Designing a minibinder against a fumarate lyase domain

An aspartate with two largely hydrophobic helical surfaces beside it marked the binding site on the target, a fumarate lyase N-terminal domain-containing protein from Pseudomonadota. All structures and effects on binding described here were computed, not measured at the bench.

Target sequence: MVTVEADTRVERDLVGERHLPSDTLFGIHTLRAAENFDVSGIRLHDFPEFIVAMAMVKKAAVEANLELGLIQPGIGAAIARACDRIIAGDVLKPHFPVDMMQGGAGTSTNMNLNEVIANLSLLDIGNRAGDYDTINPNDHVNLSQSTNDVYPTAIRLTVLRYCETLLNSQRELAAAFRQKGLEFAGRFCCNG

Starting binder sequence: LEEVVQKFANDDDDDDDEVNLIRAIKELYIVKIRDGDDDDDDAEFIAALFELLKFYFIRLYRRR

Folding the sequences together gives this model.
């Protein structure tokens, strides 16, 4: 029965401020990128394996930052848990709206992930989405990373995961051929 | 970086290869953070990653 409609939050950047639905996990950078790079209509949310791969890389990075003492332990742990939720497929695809036709070596894709992870982490510790003074997409989630290491790594992981699926399918096909061959041999054999 | 790749290559009895892969990438980041601060570091990182993924792929092929 509660009808508190479409709560919004305000996020700011150097251009100005924007209103987002309060339950939106991406932030103002992703919003602007989705608006500015609506070229192909092929969106990041169409590639769940790539989203998972990006989260795997970011989990590895935050664990390195934690081990080296570069990030506050509570913040790093929240980021790692947020990455785990994305890897598990728990985060719905509307939160990944950026167009796959983007410039700058996947900078918008990277920031989409950073903002979703930051906001999941904020909500996990009892804060509001957009409270970036507490957990920041750049200062915390992206710490020690560049798009030159994150994006190429995620692409390669995605390809590897597709290769695993292909290998399993090839093995199933090979097994089916072997089984069908045995069936034909049995049908032509005079066991009778 | 070579040490990380070699460690991953030698540790192949784990049933959860995904967890080990994340751990290996974490170790690559640790080396990059401690030892690197220029453009050559990205290229070395990606080269080490490629070797690590090659061993991961060989394990997938061999197991399946």

The 64-residue binder met the site with two helices. Helix 2 laid I22, I25 and I30 along the target's M56 to L68 stretch, and its Y29 hydrogen-bonded to the aspartate, target D149. Helix 3 followed the target from N148 to R171. This design served as the reference until a mutant bettered it and took over that role.

The first mutant, I33->L with Y61->F, left predicted binding about the same. L33 kept the isoleucine's contacts with target L68 and S144, while F61 traded a backbone hydrogen bond to target R171 for contact with target L167. The binder shifted, and its Y29 lost some packing.

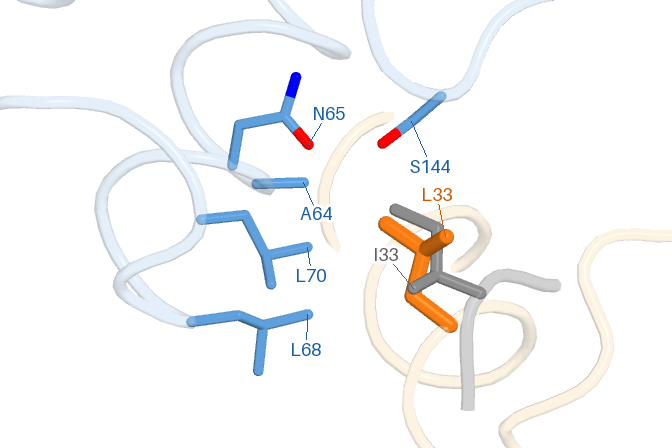
I33->L near target L68 and S144, with the old side chain gray, the new one orange and target residues blue. Each close-up shows one of several predicted models, with close polar atoms joined by dashes; the text counts only contacts that most of the models share.

With I25->D, I46->V and L60->F, predicted binding was far weaker. No reliable binding position emerged. Binder I25 had rested against target A60 and L157, where burying a carboxylate would probably be costly, though the two helix 3 changes may have contributed.

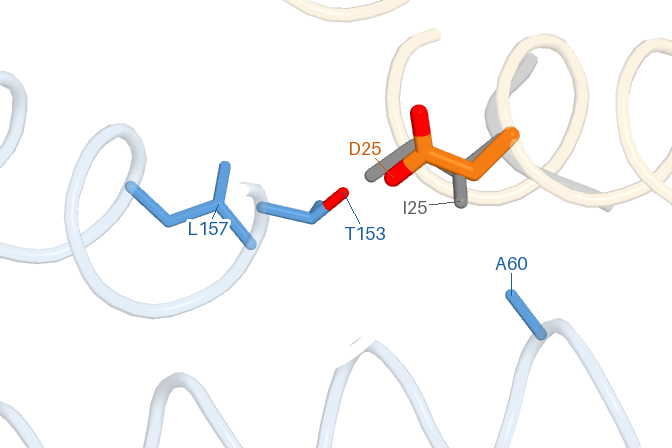
I25->D, overlaid on the reference pose, with target A60, T153 and L157.

The mutant with E18->D and R64->Q outperformed the reference in silico and replaced it. The shorter D18 preserved the salt bridge to target R161. At the binder's tail, Q64 left target R171 to hydrogen-bond with target E164 and N168, a natural role for an amide. Binder I33 and F50 also gained packing, and neither change could be credited alone.

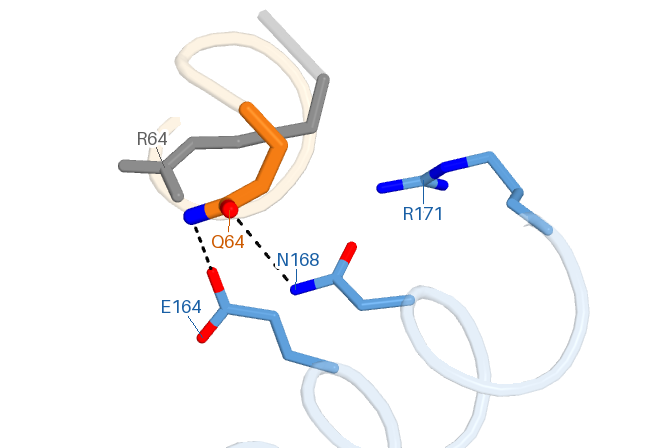
R64->Q with target E164, N168 and R171.

Combining I22->L, I46->T and F57->Y gave a mutant predicted to bind far worse. I22 had touched target M56, K59 and A60, but leucine reached only M56. T46 merely grazed target D149, and Y57 exchanged target C163 and E164 for L167. Thinner packing on both helices may explain the loss.

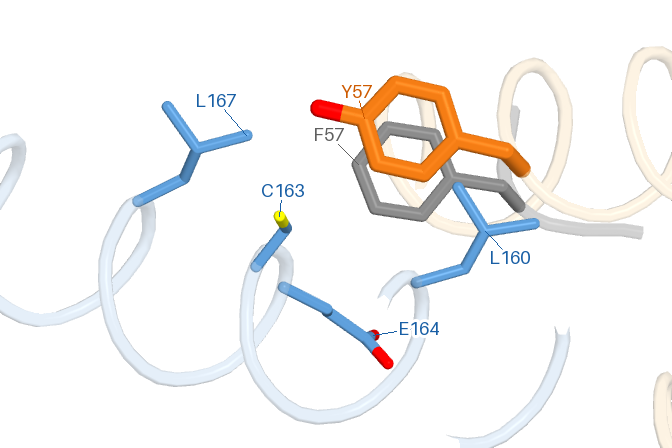
F57->Y with target L160, C163, E164 and L167.

L53->V with the reversion Q64->R made no appreciable difference in silico, and neither was kept. Valine lost target T153 but still met R156 and L157, while arginine formed a salt bridge with target E164. The changes may have been individually neutral or may have offset each other.

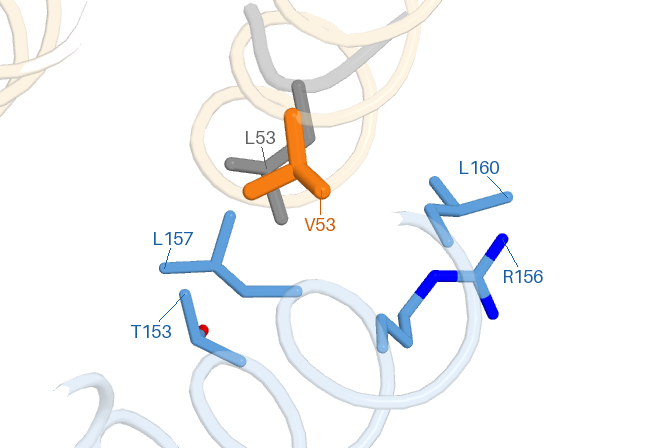
L53->V with target T153, R156, L157 and L160.

The pair I30->V and L49->I underperformed in silico. One carbon shorter, V30 no longer reached target E67, and binder L21, K26 and I33 each lost a contact too. Since I49 still met target T153, a loosened helix 2 seemed the likelier cause.

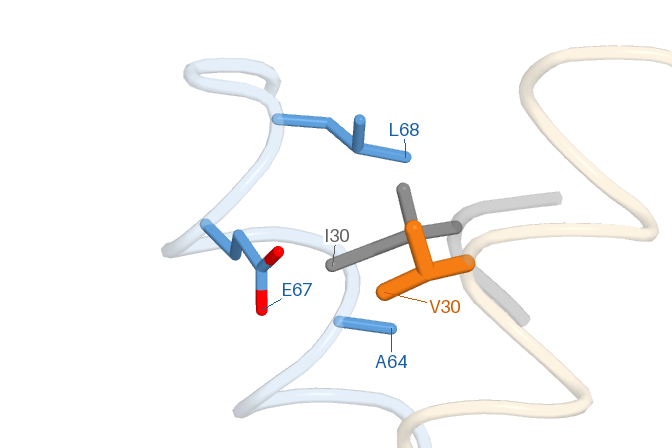
I30->V with target A64, E67 and L68.

A mutant carrying L21->M, K26->H and L49->T was predicted to bind far worse, and could not be placed on the target with confidence. K26 had lain across target A60, E63 and A64 and paired with E67, which a shorter, mostly neutral histidine would struggle to do. The replaced leucines had covered target L157 and T153, so the blame may be shared.

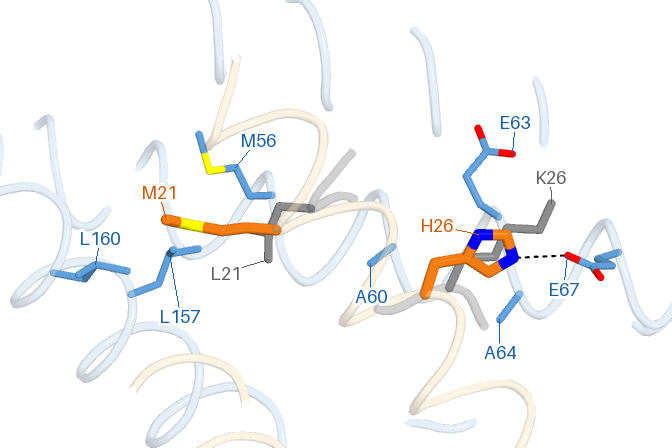
K26->H and L21->M with target residues including E63, E67 and L157.

After Y29->W and F45->L, predicted binding was much weaker. Tryptophan added contacts with target V57 and V150, but hydrogen-bonded to the backbone of target S144 instead of to D149. L45 stayed against target D149. Extra packing may not have repaid the loss of the tyrosine's hydrogen bond, although the missing phenyl ring at binder position 45 could also have mattered.

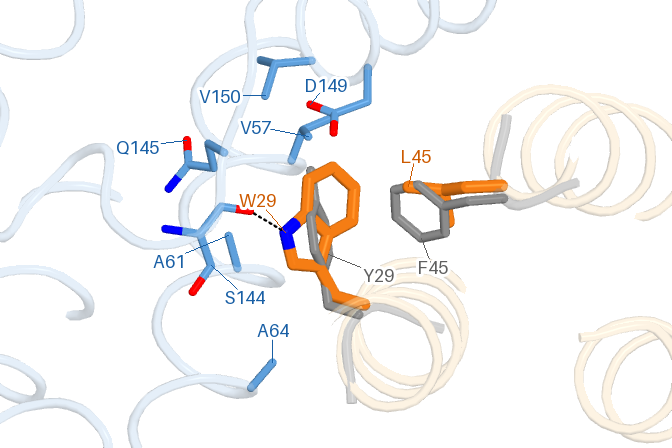
Y29->W and F45->L with target residues including V57, S144, D149 and V150.

K32->P together with Y56->A underperformed severely in silico, yielding no dependable model of the complex. K32 had only brushed target S144 and D149, but proline tends to break a helix. Alanine, meanwhile, could replace neither Y56's contact with target L157 nor its hydrogen bond to target R161.

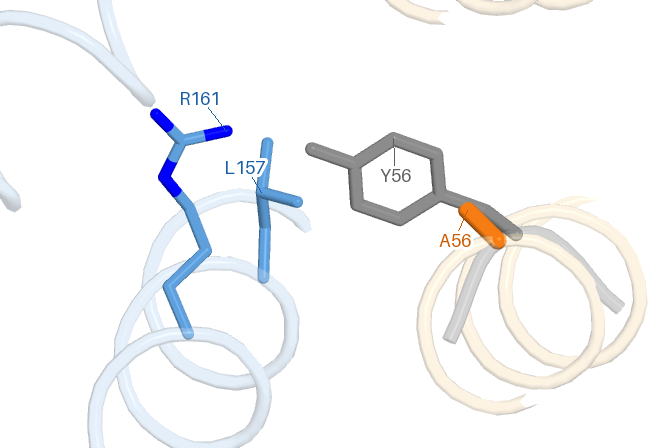
Y56->A, overlaid on the reference pose, with target L157 and R161.

The changes I22->K and I46->W also made predicted binding far weaker, again leaving the binder's position uncertain. Lysine brought a charge to where I22 had packed beside target M56 and the positive K59. Tryptophan may have been too bulky for the place I46 had held against target D149.

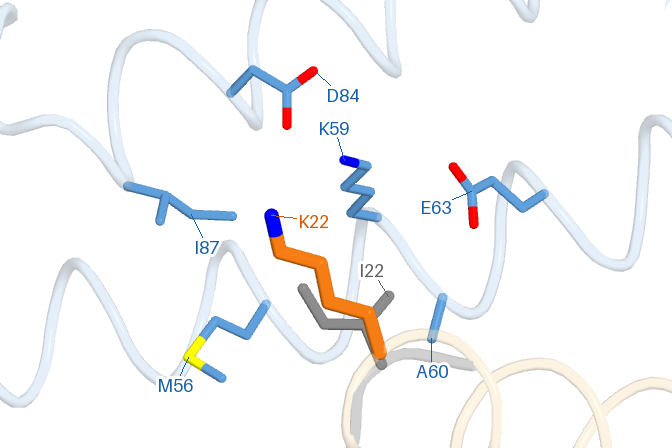
I22->K, overlaid on the reference pose, with target residues including M56, K59 and A60.

With I33->T and Y56->F, the mutant was predicted to bind much worse. The binder moved, carrying T33 away from target L68, L70 and S144 to the fringe of R171. F56 lacked the hydroxyl that had bonded to target R161 and only skimmed target T153. Either change may have removed an anchor.

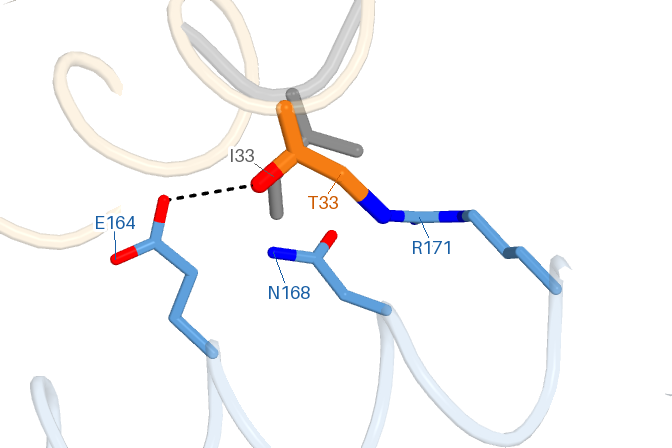
I33->T, with the reference binder overlaid on the new pose, near target E164, N168 and R171.

Predicted binding was weaker for L21->K with I46->V. K21 kept target L157, added M56 and L160, and formed a salt bridge with E164, while V46 moved from target D149 to P152 and R156. However, binder F50, L53 and Y56 each lost a contact. Those losses, or the cost of a charge among hydrophobic neighbours, may have outweighed the new bridge.

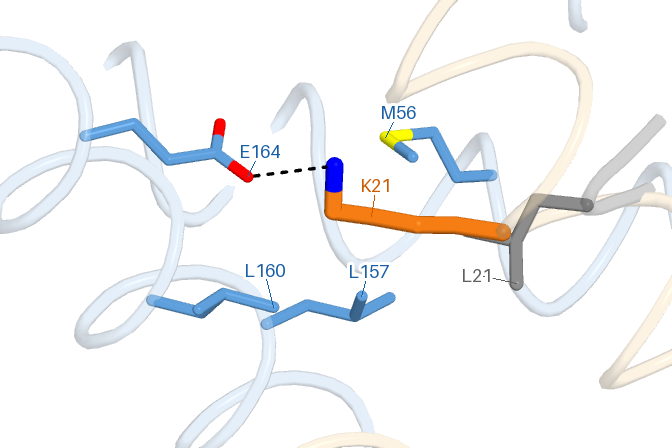
L21->K with target M56, L157, L160 and E164.

The helix 3 mutant L53->V, F57->G and L60->V was predicted to bind better and became the reference. V53 retained target R156 and L157, G57 gave up nearly all of the ring's contact with target L160, C163 and E164, and V60 scarcely reached E164. Binder L49 gained contact with target D149. Smaller side chains might have let the helix settle differently, but the contacts did not clearly explain the gain.

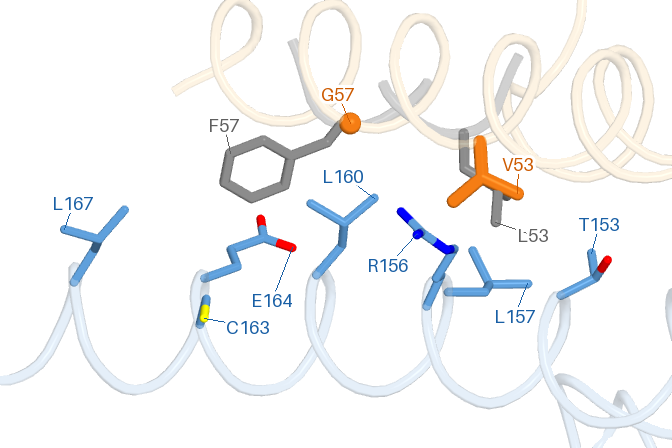
L53->V and F57->G with target residues including R156, L157, L160 and C163.

The combination I33->V, V53->W and Q64->Y greatly underperformed in silico. W53 reached further, to target V57, T153 and L160, yet binder K26, Y29 and F50 lost packing, as might happen if the ring propped the interface open. In addition, V33 lost target L70 and S144, and Y64 gave up the hydrogen bond to target E164.

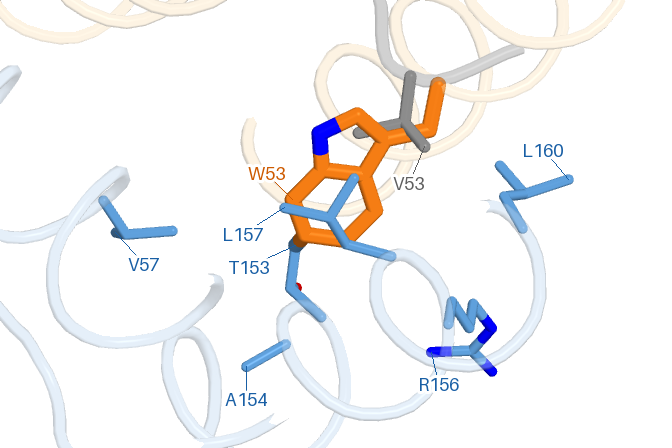
V53->W with target residues including V57, T153, R156 and L160.

F50->L with K54->D performed on a par with the reference in silico and was not carried forward. Leucine kept target R156 but lost P152 and T153. D54 formed a salt bridge with target R156 where lysine had made no lasting contact, so gain and loss may have cancelled.

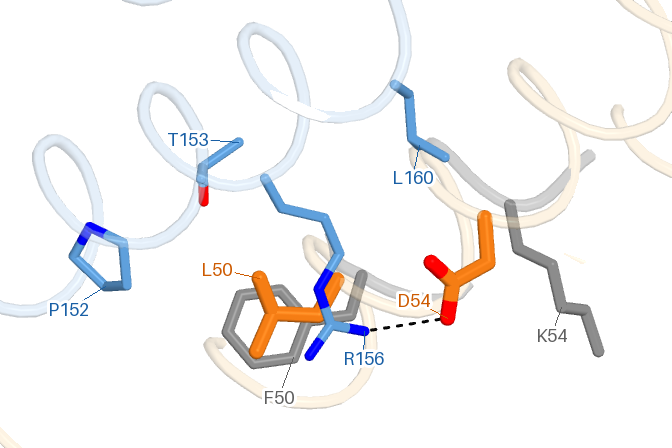
F50->L and K54->D with target P152, T153, R156 and L160.

With the loop changes L1->M and D13->S, predicted binding was stronger, and both were kept. Neither position touched the target consistently before or after. Binder V60 now rested against target E164, but the contacts otherwise offered no explanation.

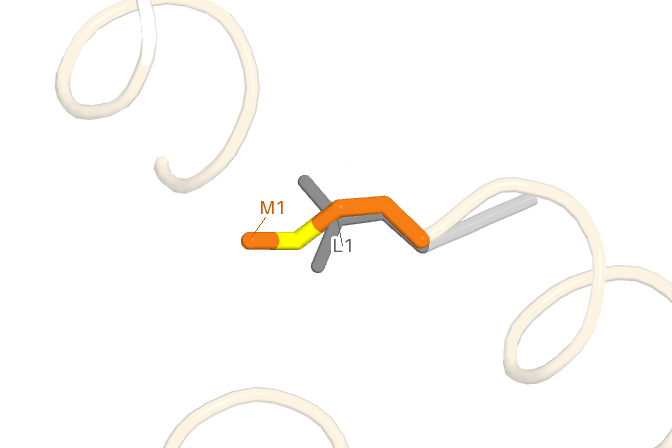
L1->M, with no target residue near enough to be drawn.

This mutant was the best design overall, with a confidently modelled interface and far stronger predicted binding than the start. It carried L1->M, D13->S, E18->D, L53->V, F57->G, L60->V and R64->Q.

Final binder sequence: MEEVVQKFANDDSDDDDDVNLIRAIKELYIVKIRDGDDDDDDAEFIAALFELVKFYGIRVYRRQ

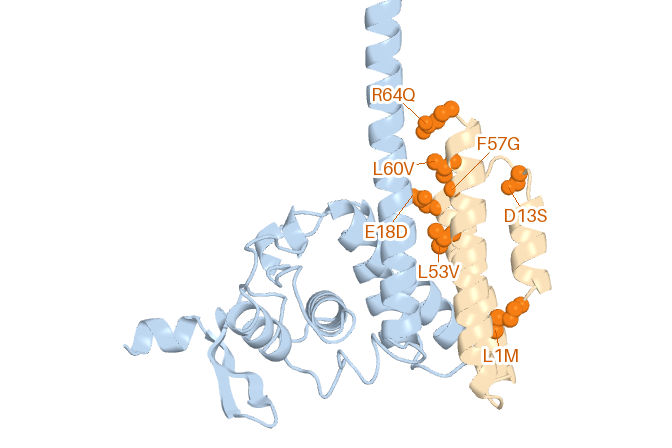
The final complex, with the target pale blue, the binder pale orange and side chains that differ from the start as orange spheres.

Because every mutant combined changes, the lessons for single positions remained inferences. On binder helix 2, the predictions favored aliphatic side chains of leucine or isoleucine size at 21, 22, 25, 30 and 33, covering target M56, A60, A64, L68 and L157. They favored polar partners alongside: an acid at 18 for target R161, lysine at 26 for target E67 and tyrosine at 29 for target D149.

On helix 3, they favored hydrophobic residues at 45, 46, 49 and 50, tyrosine at 56 for target R161, and small side chains at 53, 57 and 60 together, with glutamine or perhaps arginine at tail position 64 for target E164. They argued against charges at 21, 22 or 25, shorter side chains at 30 or 33, proline within helix 2, and tryptophan at 29, 46 or 53.